# Substitutions in a minibinder against an archaeal Mrr domain protein

The starting design is a 68-residue minibinder that lays two helices against an archaeal type IV restriction endonuclease Mrr domain-containing protein. All structures and binding effects described here are computed predictions, not measurements.

Target sequence, possibly a single domain: MEILKREGWMVSRSAASHGAVDVFAAKGGKMLLVQVKSGRARVQKAELEELVEWGRSSNGDAEVWHFRKGGKLEKRRVHASKGGGA

Starting design: MSEKEALKELKFLIYALKSFRKTMKNSPHFKQFVRYARRNLKEIKKIKTDSKEIKEKIKELEELLKEA

A model of the two together, with the target as the first chain:
């Protein structure tokens, strides 16, 4: 969350029990939908599919952020929005 | 939740509802986000505040939620 705030995103944290999106972020007309994992946790297939559908539905970028040991952050984009070109 | 956090949350929810209303028209994900916003609004309303800005944003969010 602090990473996105430092980059100028408006951020709202979903409770973990509210489905596939843990963090909603918005910046300059873009939406970013993040599922957060830490340690040895893995993304379940059903969670991944729901996150992709959120991205498609909202025309937002959907990503999985995995916080590994040693403070390493791994980002995996699972859906890219259309309309921004990239 | 502090007043500063509540105001940031309110601003986000208002912005996101306006955006998702356009992009997620007729999607069940829009209904999910509306429920999320209503839940967060309930928590925000538990804050005892004299802030005029927070009260105004609460009214704005409530109007958006009526239209959803």
């Amino acid at each position: 969350m602090e990473i996105l705030k430092r980059e100028g995103w408006m951020v709202s944290r979903s409770a973990a029990s509210h489905g596939a999106v843990d963090v909603f972020a918005a910046k300059g007309g873009k939406m970013l939908l993040v599922q957060v994992k830490s340690g040895r946790a893995r993304v379940q297939k059903a969670e991944l599919e729901e996150l992709v559908e959120w991205g498609r539905s909202s025309n937002g970028d959907a990503e999985v952020w995995h916080f590994r040991k040693g403070g390493k952050l791994e980002k995996r984009r699972v859906h890219a929005s259309k309309g921004g070109g990239a | 939740m502090s007043e500063k956090e509540a105001l940031k949350e309110l601003k986000f929810l208002i912005y996101a509802l306006k955006s998702f209303r356009k992009t997620m028209k007729n999607s069940p994900h829009f209904k999910q986000f509306v429920r999320y916003a209503r839940r967060n609004l309930k928590e925000i309303k538990k804050i005892k505040t004299d802030s005029k800005e927070i009260k105004e944003k609460i009214k704005e969010l409530e109007e958006l939620l009526k239209e959803a």

The binder's first helix sets F12 and Y15 on the target's strands, around M10 and A26. Binder M24, in the connecting loop, and H29, in the second helix, meet a target helix around W54. Further along, binder Y36 lies against target S14 and F24. Each mutant is built on the best design so far, called the template.

## S19L, T23I, Y36H and K42R

Binder S19 grazes target M31, T23 touches target S58 and hydrogen-bonds to its backbone, and K42 has no lasting contact. Binder Y36 hydrogen-bonds to target S12 and the R13 backbone.

Predicted binding after these substitutions is stronger, and the mutant becomes the template. H36 keeps the bond to target S12 and nestles against it, I23 touches target S58 without a hydrogen bond, and L19 and R42 stay peripheral. No single substitution can be credited.

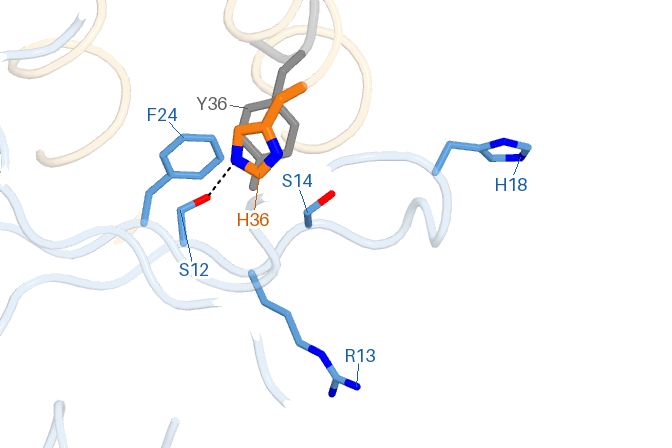
Y36H, with the old side chain gray, the new one orange, and target S12, R13, S14, H18 and F24 blue. Dashes in these pictures mark polar contacts in a single prediction; only those that persist from model to model count as bonds in the text.

## I47V

Binder I47 sits in a loop without steady target contact. Following I47V, the target is expected to be bound about as well as by the template, which is kept. Valine makes no steady contact either.

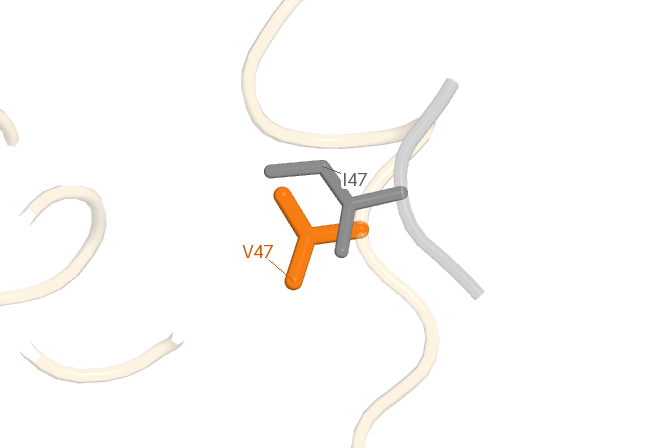
I47V, with no target residue near enough to draw.

## E9W, M24Y, S27Y and H29F

Binder E9 hydrogen-bonds to target S12, and H29 to target E50 and S57. Binder M24 rests on target W54, S57 and S58, while S27 skims target S57.

With these substitutions, predicted affinity falls sharply, and the template stands. No reliable binding arrangement emerges. Lost hydrogen bonds and added aromatic bulk may both contribute.

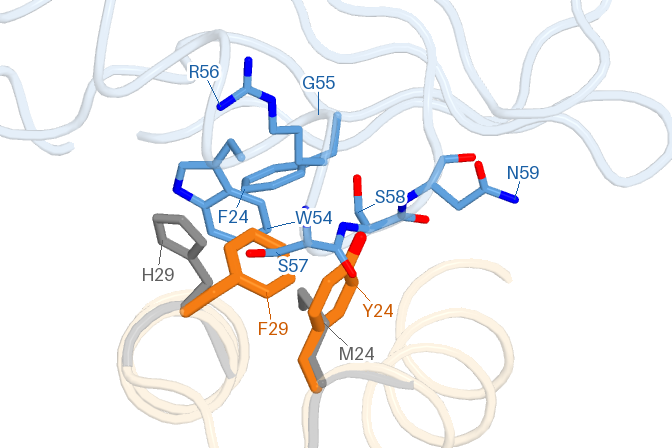
H29F and M24Y, overlaid on the template's pose, near target W54, S57 and S58.

## E9S, F12H, Q32M and H36W

Binder E9 and H36 both hydrogen-bond to target S12, and Q32 to target W54. Binder F12 covers target M10, S12, F24, A25, A26 and M31.

Modelled binding after these substitutions is far weaker, so none is kept. The mutant cannot be placed with confidence, perhaps because hydrophobic and polar contacts are disturbed together.

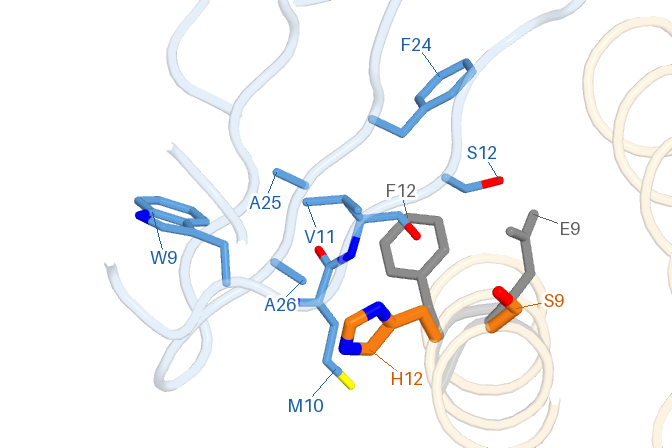
F12H and E9S, overlaid on the template's pose, near target M10, S12 and F24.

## F12E

Binder F12, on that mostly nonpolar strand surface, now changes alone. Following F12E, the target is predicted to be bound far worse than by the template, which stays. The pose is uncertain, but glutamate probably cannot replace the ring's packing, and burying its charge would be costly.

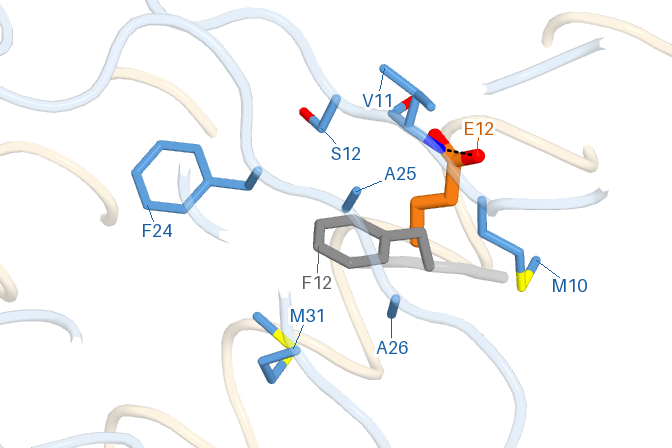
F12E among target M10, F24, A26 and M31.

## E5Q

Binder E5, early in the first helix, only brushes target K5. With E5Q, computed affinity stays about where it was, and the template keeps E5. Glutamine makes the same glancing contact, suggesting that the charge matters little in this template.

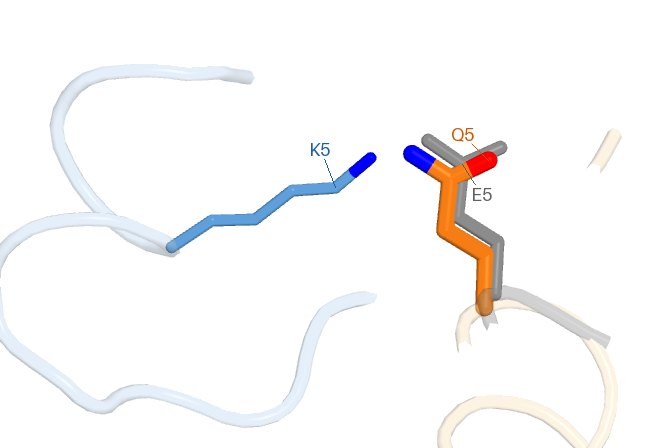
E5Q beside target K5.

## E9K, Y15E, I23S and H36F

Binder E9 and H36 share target S12 as a hydrogen-bond partner, Y15 leans on target A26, and I23 on target S58.

Binding after these substitutions is predicted to be much weaker, and the template is unchanged. No dependable pose is found, so the altered charges, smaller side chains and loss of a polar ring cannot be weighed separately.

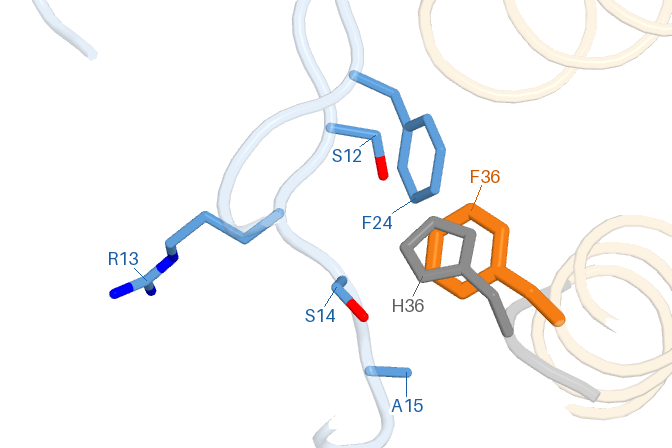
H36F near target S12, R13, S14 and F24.

## F30W

Binder F30, in the second helix, has no persistent contact with the target. Following F30W, the target is expected to be bound better, and this mutant becomes the template.

W30 also lacks steady contact. Elsewhere, binder E5 gains a salt bridge to target K5 and binder S27 a hydrogen bond to target S57, while binder F20 leaves target W54. The larger ring may act indirectly, adjusting how the helices sit.

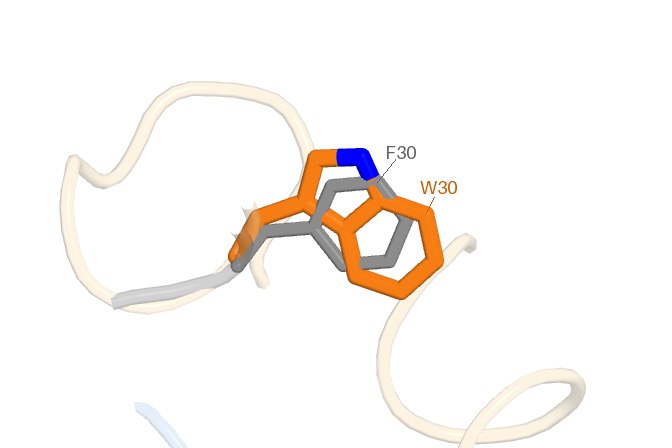
F30W, with no target residue within drawing distance.

## H29Y

Binder H29 hydrogen-bonds to target E50 and S57 and lies against E53 and W54. With H29Y, modelled affinity falls steeply, so histidine stays.

Tyrosine still touches the target helix but makes neither hydrogen bond, and binder E5 and S27 lose their new polar contacts. Its distant hydroxyl probably cannot stand in for histidine's ring nitrogens.

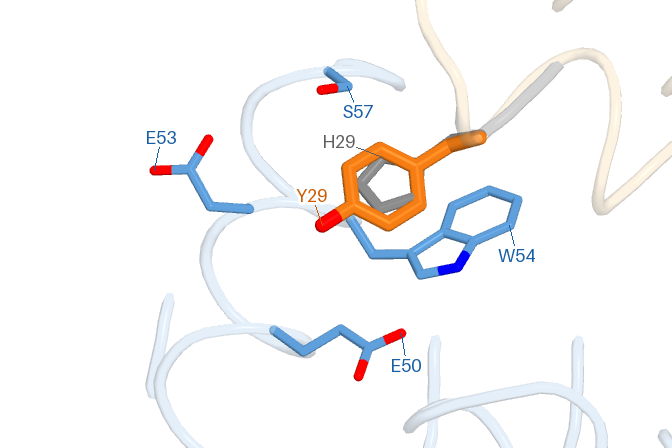
H29Y against target E50, E53, W54 and S57.

## K11S, F12N, L13F and Q32Y

Binder K11 and L13 lightly touch target M10 and S12, respectively. Binder F12 covers the strand surface, and Q32 hydrogen-bonds to target W54.

Computed binding after these substitutions is far weaker, and the template stands. No trustworthy pose results. Losing the F12 ring is a plausible cause, given F12E, though this mutant does not isolate it.

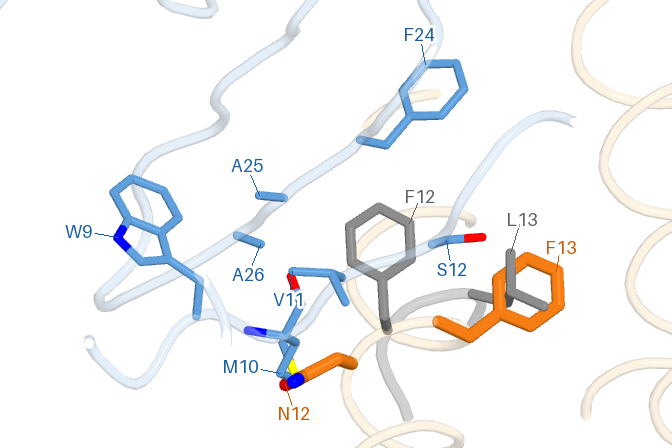
F12N and L13F, overlaid on the template's pose, near target M10, S12 and F24.

## H36F

Binder H36 hydrogen-bonds to target S12 and contacts S14 and F24. Following H36F alone, the target is predicted to be bound much worse than by the template, which keeps H36.

Phenylalanine occupies the same site and also touches target R13, but cannot make the hydrogen bond. Binder E5 loses its salt bridge too. Packing alone seems insufficient beside the target's serine.

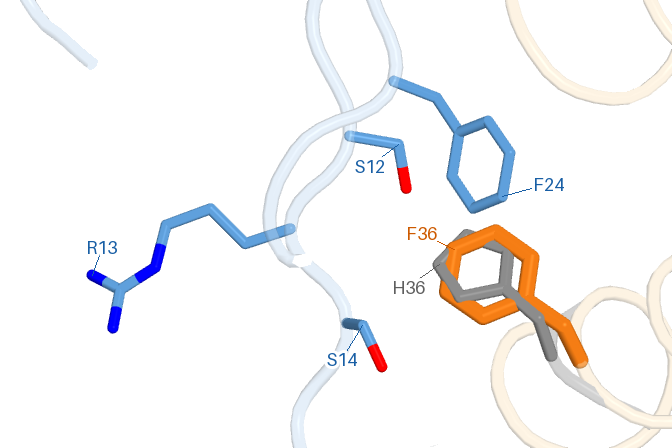
H36F beside target S12, R13, S14 and F24.

## K8Q

Binder K8, in the first helix, scarcely reaches target M10. With K8Q, predicted affinity rises greatly, and the mutant becomes the template.

Q8 settles against target M10 and V11, with no contact changes elsewhere. A neutral amide probably lies against this nonpolar stretch more readily than lysine, whose charge prefers water.

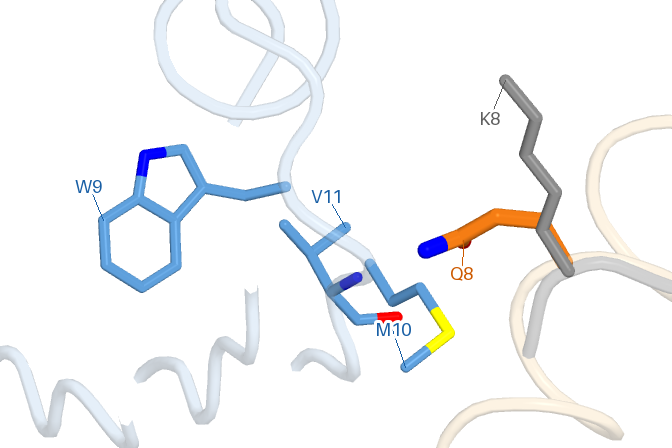
K8Q beside target W9, M10 and V11.

## A16P

Binder A16, within the first helix, makes marginal contact with target M31. Modelled binding after A16P is far weaker, and alanine stays. The mutant has no convincing pose. Proline lacks the backbone NH needed for helical hydrogen bonding, so it likely distorts the helix carrying binder F12 and Y15.

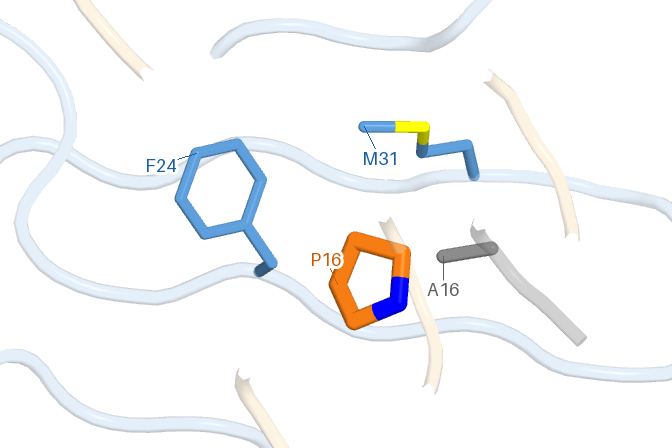
A16P near target F24 and M31.

## H29W

Binder H29 bridges target E50 and S57 with hydrogen bonds. Following H29W, the target is expected to be bound far worse than by the template, which is retained.

Tryptophan preserves the packing and the bond to target S57 but loses the one to E50. Tyrosine also lacks that bond, suggesting that the site needs histidine's compact polar ring.

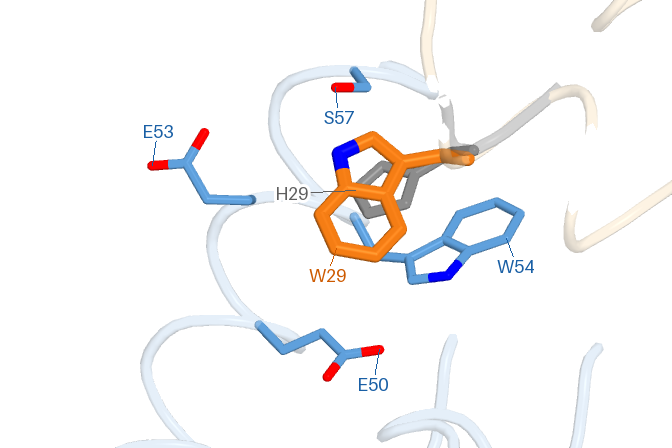
H29W against target E50, E53, W54 and S57.

## E5S, F12D, A16M and M24V

Binder E5 pairs with target K5 near the like-charged target E2. Binder F12 spans the strands, A16 grazes target M31, and M24 rests on target W54, S57 and S58.

With these substitutions, computed affinity falls sharply, and none carries forward. S5 loses steady contact, D12 reaches only target M10 and the V11 backbone, and V24 loses target W54. M16 spreads over much of the surface that binder F12 vacates, apparently without offsetting the combined losses.

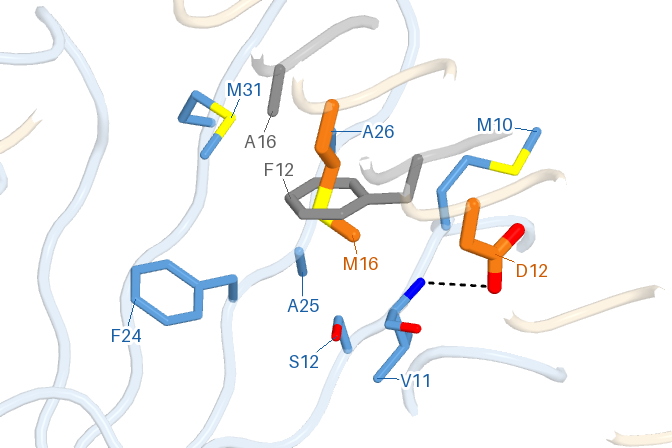
F12D and A16M among target M10, V11, F24 and A26.

## F20L

Binder F20, in the first helix, contacts target M31 and S58. Predicted binding after F20L is much weaker, so phenylalanine stays.

Leucine touches the same residues, so its own contacts do not explain the drop. The helix may shift, since binder F12 loses target M31, binder E5 loses its salt bridge, and binder Y15 and L19 reach target G29.

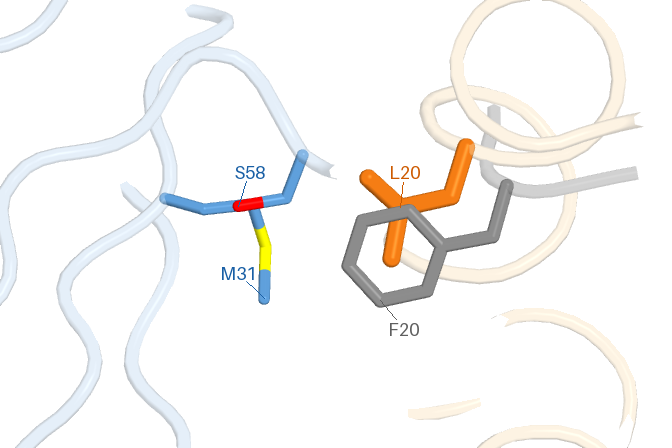
F20L with target M31 and S58.

## Y15Q

Binder Y15 lies on target M10 and A26. Following Y15Q, the target is predicted to be bound far worse than by the template, which keeps Y15. Glutamine only skims both residues, probably because it lacks the ring's broad nonpolar face.

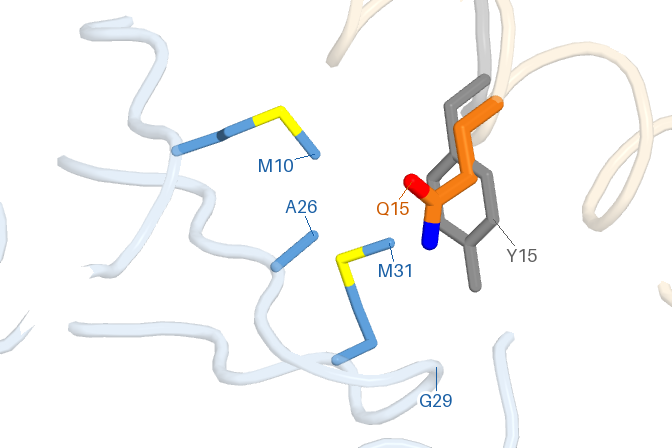
Y15Q near target M10, A26, G29 and M31.

## The resulting design

The best design carries K8Q, S19L, T23I, F30W, Y36H and K42R. It is predicted to bind far better than the starting design, and its interface is modelled with confidence.

Final sequence: MSEKEALQELKFLIYALKLFRKIMKNSPHWKQFVRHARRNLREIKKIKTDSKEIKEKIKELEELLKEA

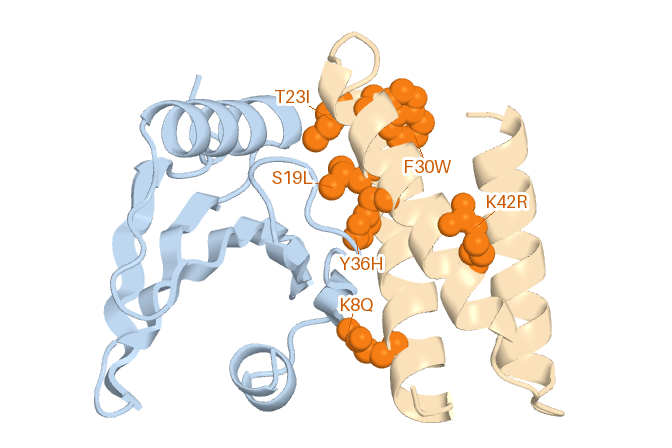
The whole final complex, with the target pale blue, the binder pale orange, and side chains that differ from the start as orange spheres.

## What the predictions favor

On the target's nonpolar strand surface, around M10, F24, A26 and M31, the predictions favor aromatic binder side chains: F12 at the center, supported by Y15 and F20. Beside target M10 and V11, they prefer neutral glutamine to lysine at binder position 8.

At the polar sites, they favor rings that both pack and hydrogen-bond: binder H29 for target E50 and S57, and binder H36 for target S12. Tryptophan at binder position 30 helps, apparently indirectly, while the conservative E5Q and I47V make little difference where tested.

The predictions argue against a charge at binder position 12, smaller replacements for Y15 or F20, larger rings at 29, a ring that cannot hydrogen-bond at 36, and proline in the middle of the first helix.